# A two-helix minibinder against Singles bar

A histidine, with two threonines about a helical turn away, marks the middle of an otherwise largely nonpolar site on the dipteran protein Singles bar. A 63-residue minibinder lays two helices along this surface. All structures and mutational outcomes described here are computed, not measured.

Target: MASFGVRGMGQPLGIRICCCRVCTCINFGFVLSRIGLLKLMQLGLAMLCEGLLIRYGVPYADSIGQALTSFLATTGHCFTTTGILLLCYAFSDKSYSLIRQSLFETLFNGLASCMYFSSSSYMGFACVVWLHPQFLVRPGFWAYPAMTACYYMGYAAGILHALDAYLAFRHFRGAR

Starting binder: NRYEKILRLLIIQRILSIITVIALLRILNKNYDGGGDGDDDDVIRLVVLHFVAQFPVQQELQR

Folding the sequences together gives this model.
Amino acid sequence: MASFGVRGMGQPLGIRICCCRVCTCINFGFVLSRIGLLKLMQLGLAMLCEGLLIRYGVPYADSIGQALTSFLATTGHCFTTTGILLLCYAFSDKSYSLIRQSLFETLFNGLASCMYFSSSSYMGFACVVWLHPQFLVRPGFWAYPAMTACYYMGYAAGILHALDAYLAFRHFRGAR
Amino acid sequence: NRYEKILRLLIIQRILSIITVIALLRILNKNYDGGGDGDDDDVIRLVVLHFVAQFPVQQELQR
């Protein structure tokens, strides 16, 4: 009887990868860890929000104005920075220990959470005031459901960033 | 049109974030052997600069 519990923690792409030395440096275990999954969820929500904003929000930018631009800027900013951090952590365990033990992740994620909550609240206001009346009288007005989904996902992203900031603060305190 | 403008500004955001992470790593490597509060002050300044640099990108999206 073979136990799969011992094998479940190993990586299938271990030292035997000879195609590229960079691939042997990639830490897929980290990407699937709790912190890596948290950042992947942040990235996924940001990509979904950006996609919906570009496809359904930009045509109605005159109606929703600064709610569109603030939310788009917030998602782009947070997606880019979180993505670069995840890549740095996947390629270098030293960068993970250096950056995660510093105040950078705590401050960035805290401010990102504030930005997401603010932008989502503004988008929610724009949806109720500007898009909802049009949805009631126009068949096929998909901008309202899409932007509503965007601000719900924005709140979810804000919560994920807040959790990441809390965990980063615990890690920062642990290093002191 | 708008889509070209959005793409160009998203590229600028990516460049700014890369520069920020590089600067962070230089700060942390320079002080890794003992400068606790000195590191913290530099990191705080970097975070503030990073968020401040995002305002021009947001204003260009507004136009």

Each trial mutates the incumbent, the best binder so far, and is compared with it. Mutations come in groups, so no outcome can be assigned to one alone.

## The polar centre

In trial 1, L9M+S17N+Q54V makes the binder a worse predicted partner for the target. Binder Ser17 originally hydrogen-bonds to the target's Thr81, Gln54 rests against the target's His77, and Leu9 has no consistent contact. The variant cannot be placed reliably, leaving no new contacts to explain the loss.

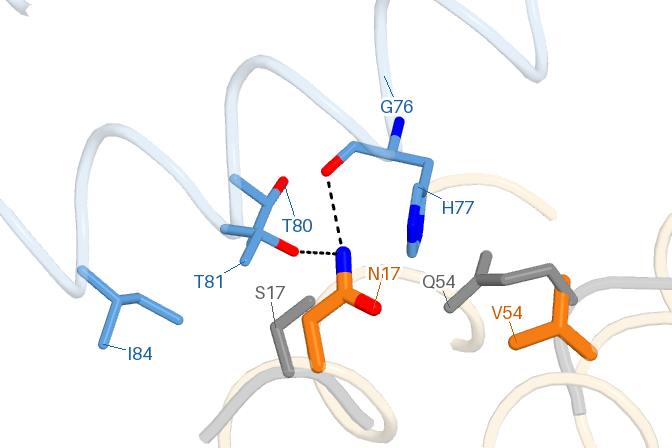
S17N and Q54V near target His77, Thr80 and Thr81, with old side chains gray, new ones orange and target residues blue. Here and below, any dashes link polar atoms that lie close in one sampled model; a bond that most other predictions lack is treated as absent in the text.

In trial 2, the expected effect of R2H+Q13H+Q62N on affinity is strongly detrimental. Binder Arg2 starts with a salt bridge to target Asp62 and a hydrogen bond to the target's Val58 backbone. Binder Gln13 bonds to the backbone of target Ala73, and Gln62 meets target Gln66. The variant's pose is uncertain, but shorter or stiffer replacements may miss these partners.

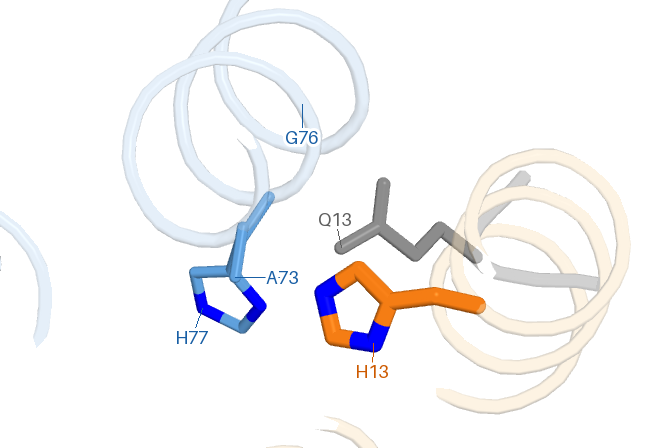
Q13H beside target Ala73, Gly76 and His77.

In trial 3, the R14M+H50Q+Q54V variant has a far tighter predicted grip. Binder Met14 lies on target Thr80, as arginine did, but without the charge. Gln50 gives up the histidine's hydrogen bond to target His77 and keeps the one to Thr81. Val54 extends its position's contacts from His77 to the target's Ala73 and Met115, suggesting a spot suited to a compact nonpolar group. Binder Ser17 also gains a hydrogen bond to Thr80. This variant becomes the incumbent.

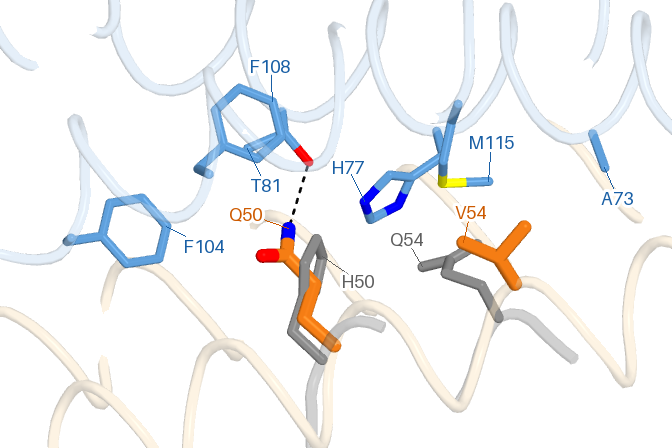
H50Q and Q54V among target Ala73, His77, Thr81 and Met115.

## Helix 1 and its neighbours

In trial 4, the binder carrying I6V+Q13H+L61Y is computed to bind much less favorably than the incumbent. Binder Val6 settles against target Ile54, which isoleucine only grazed. His13 touches target Gly76, His77 and Thr80 but lacks glutamine's bond to the Ala73 backbone, and Tyr61 loses leucine's contact with Ala73. The rings may fit poorly here, since binder Leu10 and Met14 also lose their target contacts.

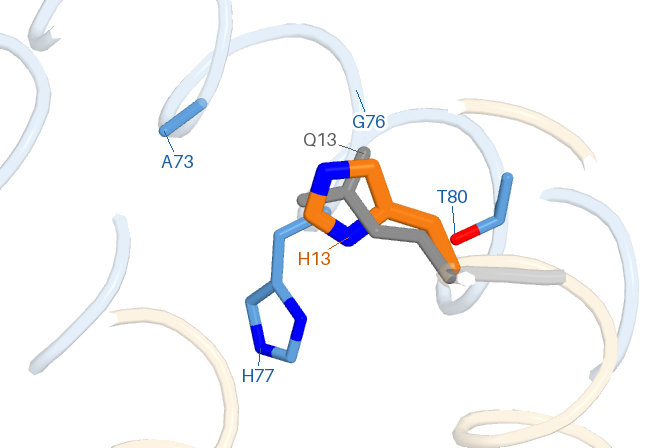
Q13H with target Ala73, Gly76, His77 and Thr80.

In trial 5, introducing L9M+Q13H+L25Q sends predicted binding sharply down. No dependable pose emerges. Besides replacing Gln13, the variant puts a polar amide where binder Leu25 covers target Ser95 and Ile99, which plausibly weakens nonpolar packing.

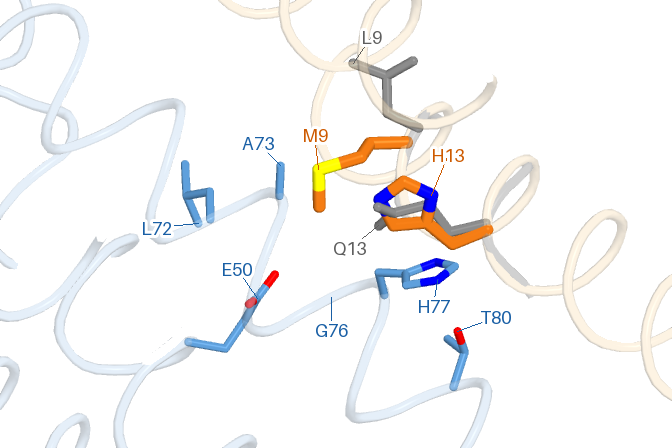
Q13H and L9M near target Leu72, Ala73 and Gly76.

In trial 6, R2H+Q13T+M14L is predicted to be far worse than the incumbent. Binder His2 still touches target Val58 but no longer bonds to its backbone. Thr13 contacts target His77 and bonds through its own backbone to Thr80, yet loses the link to Ala73. Leu14 keeps target Thr80 and adds Ile84. The added packing apparently does not repay the lost hydrogen bonds.

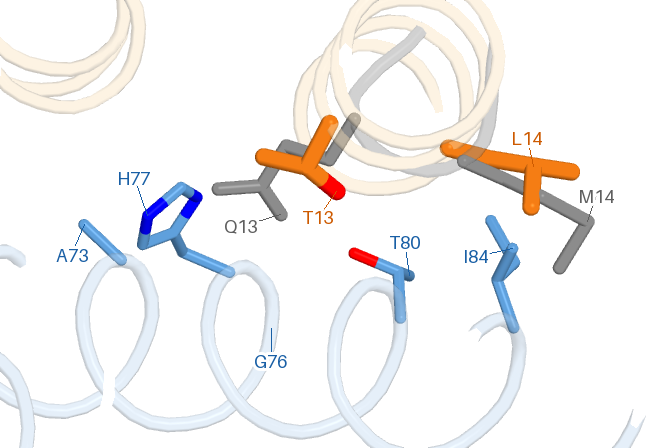
Q13T and M14L alongside target Ala73, His77, Thr80 and Ile84.

In trial 7, S17E+T20N+Q50E makes the modelled binding much worse. In the incumbent, binder Ser17 and Gln50 both hydrogen-bond to target Thr81, while Thr20 leans on target Phe104. The new arrangement is unresolved, but two neighbouring carboxylates would probably repel each other and be costly to bury.

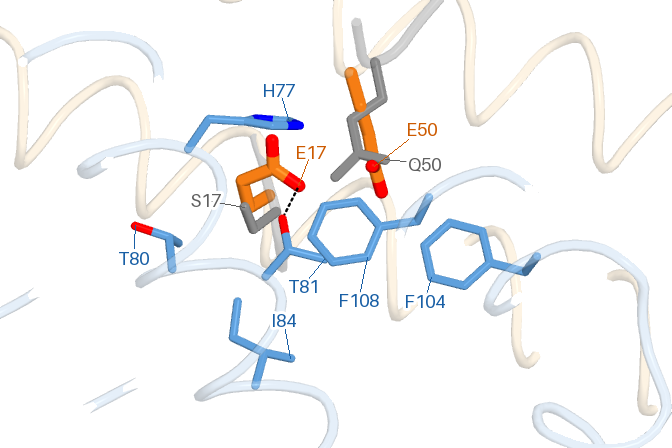
S17E and Q50E around target His77, Thr80 and Thr81.

In trial 8, the expected effect of M14F+S17N+D39A on affinity is beneficial. Binder Phe14 spans target Thr80 and Ile84, where methionine reached only Thr80. Asn17 preserves serine's hydrogen bonding to Thr80 and Thr81 with a neutral amide, and position 39 has no lasting contact before or after. Binder Gln13 additionally bonds to the backbone of target His77. Broader nonpolar cover beside intact hydrogen bonds may explain the gain, and the variant becomes the incumbent. It contains both S17N and Q54V, so the loss in trial 1 may reflect L9M or the different surrounding sequence.

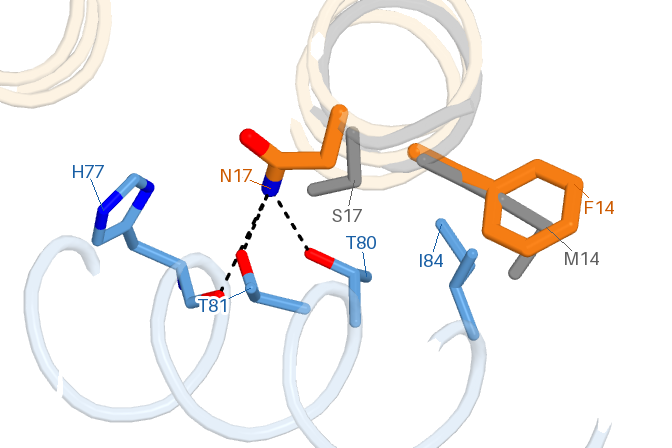
S17N and M14F against target Thr80, Thr81 and Ile84.

## Helix 2 and the flanking surfaces

In trial 9, the F14K+I44T+F51D variant's predicted grip is far looser. Binder Phe51 ordinarily nestles among target His77, Phe108, Leu111, Ala112 and Met115, and Ile44 covers target Leu103 and Leu107. The variant has no reliable placement. Trading these residues and Phe14 for charged or polar ones probably removes much of the hydrophobic contact.

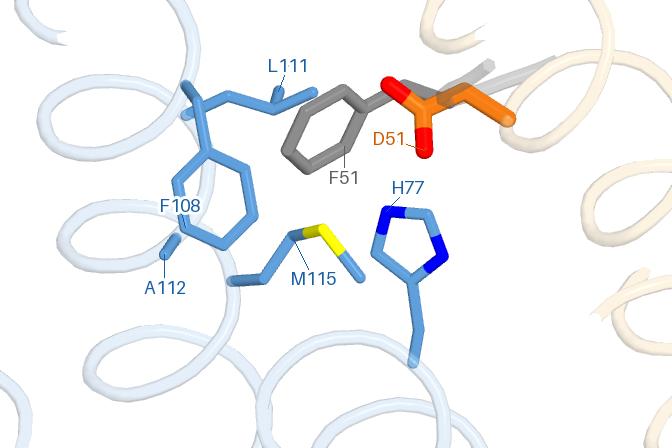
F51D facing target Phe108, Leu111, Ala112 and Met115.

In trial 10, the binder carrying D40R+V47L+L61Y compares very unfavorably with the incumbent in predicted binding. Binder Asp40 forms a salt bridge with target Arg176, which arginine would replace with like charges. Val47, on target Phe104 and Leu107, and Leu61, on target Thr69 and Ala73, both become bulkier. Repulsion and crowding are plausible, though the pose is too uncertain to show either.

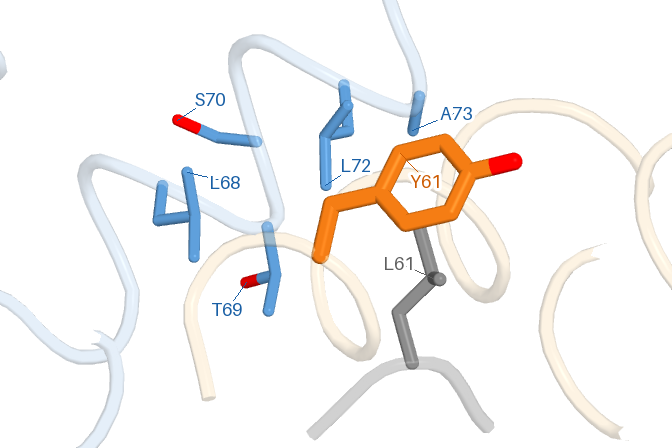
L61Y near target Thr69, Leu72 and Ala73, with the variant laid onto the earlier design's pose.

In trial 11, predicted binding drops steeply with Q13R+L28Y+Q62N. The incumbent's Gln13 bonds to the backbone at target Ala73 and His77, a close setting that may not accommodate arginine. Binder Leu28 fits against target Leu98, Ile99 and Ser102, and Gln62 against target Gln66 and Thr69. What their replacements touch cannot be established.

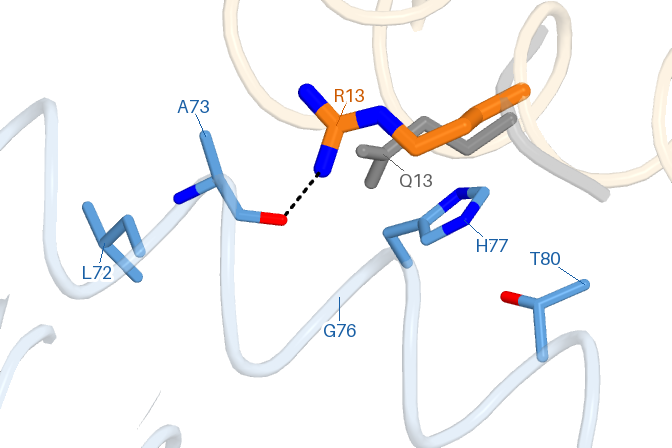
Q13R near target Ala73, Gly76 and His77.

In trial 12, I6V+N29T+V47L is computed to fall far below the incumbent. Binder Ile6 only skims target Val58 and Leu72, and Asn29 only skims target Lys94 and Leu98. Val47 is more firmly engaged and could be sensitive to shape, but with no trustworthy pose, the contacts do not explain so large a loss.

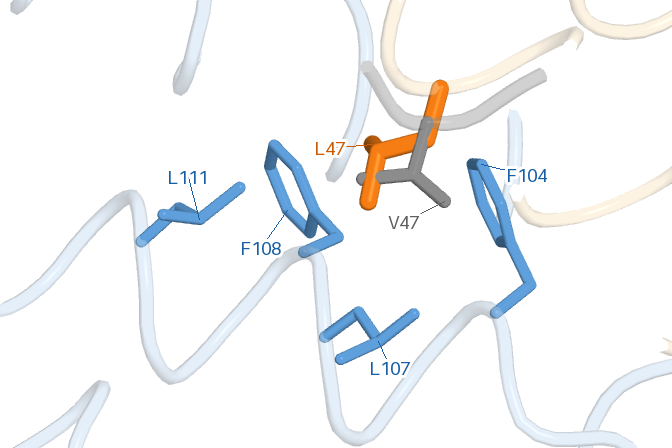
V47L beside target Phe104 and Leu107.

In trial 13, Y3V+V43I+Q58L makes the binder's expected binding much weaker. Valine offers less surface than binder Tyr3 presents to target Ile54 and Val58. Isoleucine adds bulk where binder Val43 meets target Leu103 and Phe104, and leucine removes binder Gln58's amide beside target Thr69 and Ser70. Any of these might contribute, as the variant's position is undetermined.

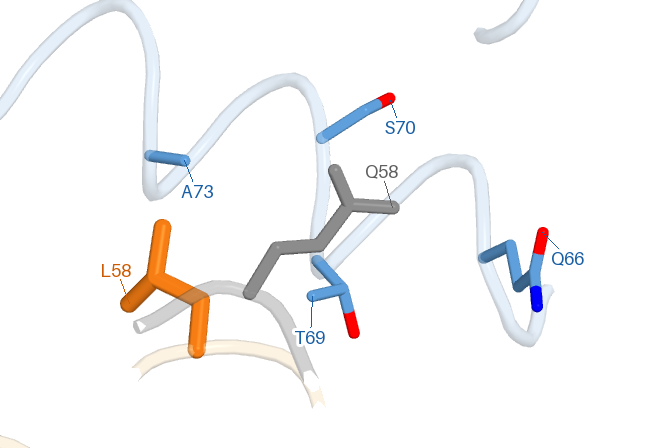
Q58L near target Thr69 and Ser70.

## The binder's N-terminus and the His77 region

In trial 14, the predicted effect of R2K+Q13T+N17D on affinity is highly detrimental. Binder Lys2 retains the charge but loses arginine's hold on target Val58. Thr13 touches target His77 without glutamine's bonds to the target backbone. Asp17 keeps the bonds to target Thr80 and Thr81 and adds one to His77, but this apparently cannot offset those losses, and burying its charge may carry its own cost.

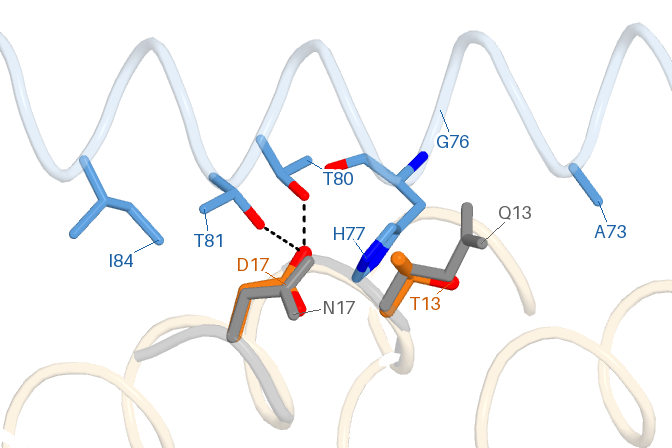
N17D and Q13T with target Ala73, His77, Thr80 and Thr81.

In trial 15, the R2Y+Y3W+L28F variant's modelled grip is much looser. The mutations remove the arginine that bonds to target Val58 and enlarge the residues facing target Ile54 and Leu98. No convincing pose results, so poor accommodation of the rings remains a conjecture.

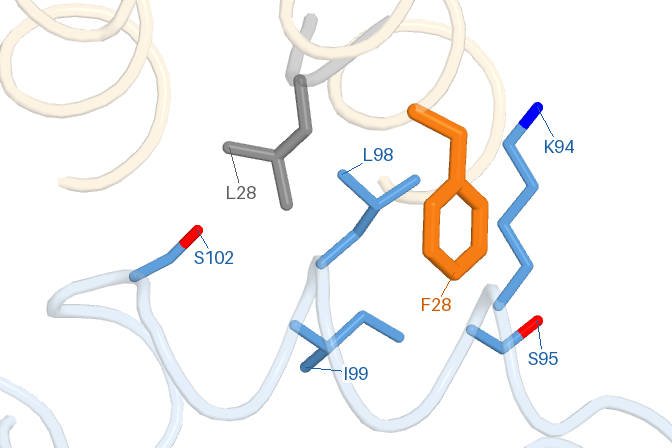
L28F near target Leu98, Ile99 and Ser102.

In trial 16, the binder carrying Q50H+V54Q+Q62N is computed to bind far less favorably than the incumbent. Binder His50 keeps the hydrogen bond to target Thr81. Gln54 gains one to target His77 but gives up valine's contacts with Ala73 and Met115, while Asn62 bonds to target Thr69 and leaves Gln66. Binder Gln13 also loses its bond to the His77 backbone. Partly reversing trial 3 thus suggests that close packing matters more here than new hydrogen bonds.

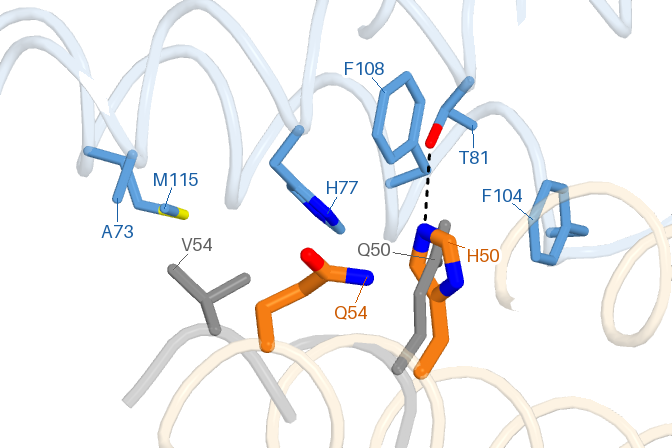
Q50H and V54Q among target Ala73, His77, Thr81 and Met115.

## The interface as a whole

The best design is the trial 8 variant, which differs from the start by R14F+S17N+D39A+H50Q+Q54V. It has a confidently modelled interface and is predicted to bind far better than the starting binder.

Final binder: NRYEKILRLLIIQFILNIITVIALLRILNKNYDGGGDGADDDVIRLVVLQFVAVFPVQQELQR

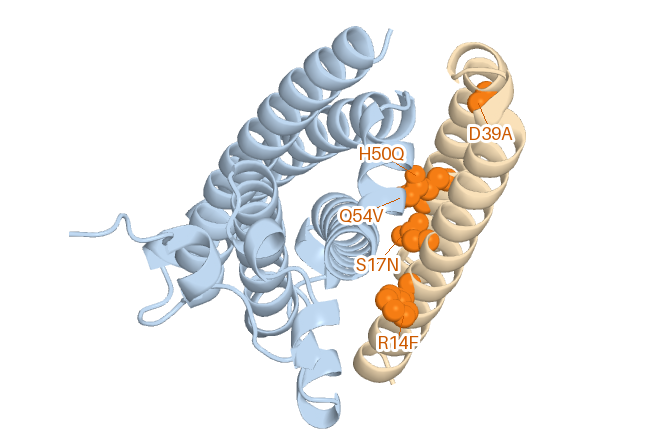
The final complex, with the target pale blue, the binder pale orange and side chains that differ from the start as orange spheres.

At the centre, the predictions favor neutral hydrogen-bonding side chains: binder Gln13 for the target backbone at Ala73 and His77, Asn17 for Thr80 and Thr81, and Gln50 for Thr81. Around them they favor nonpolar packing, with binder Phe14 over target Thr80 and Ile84, Val54 between Ala73 and Met115, and Phe51 against Phe108 and Leu111. Aliphatic residues at binder positions 24, 25, 28, 43, 44 and 47 cover the target from Leu98 to Leu107. At the edges, binder Arg2 bonds to the target's Val58 backbone and Asp40 pairs with target Arg176.

With the caveat that no mutation is tested alone, the predictions argue against replacing Gln13 or Arg2, placing charges in the centre or on the nonpolar patches, and enlarging binder residues 28, 47 or 61.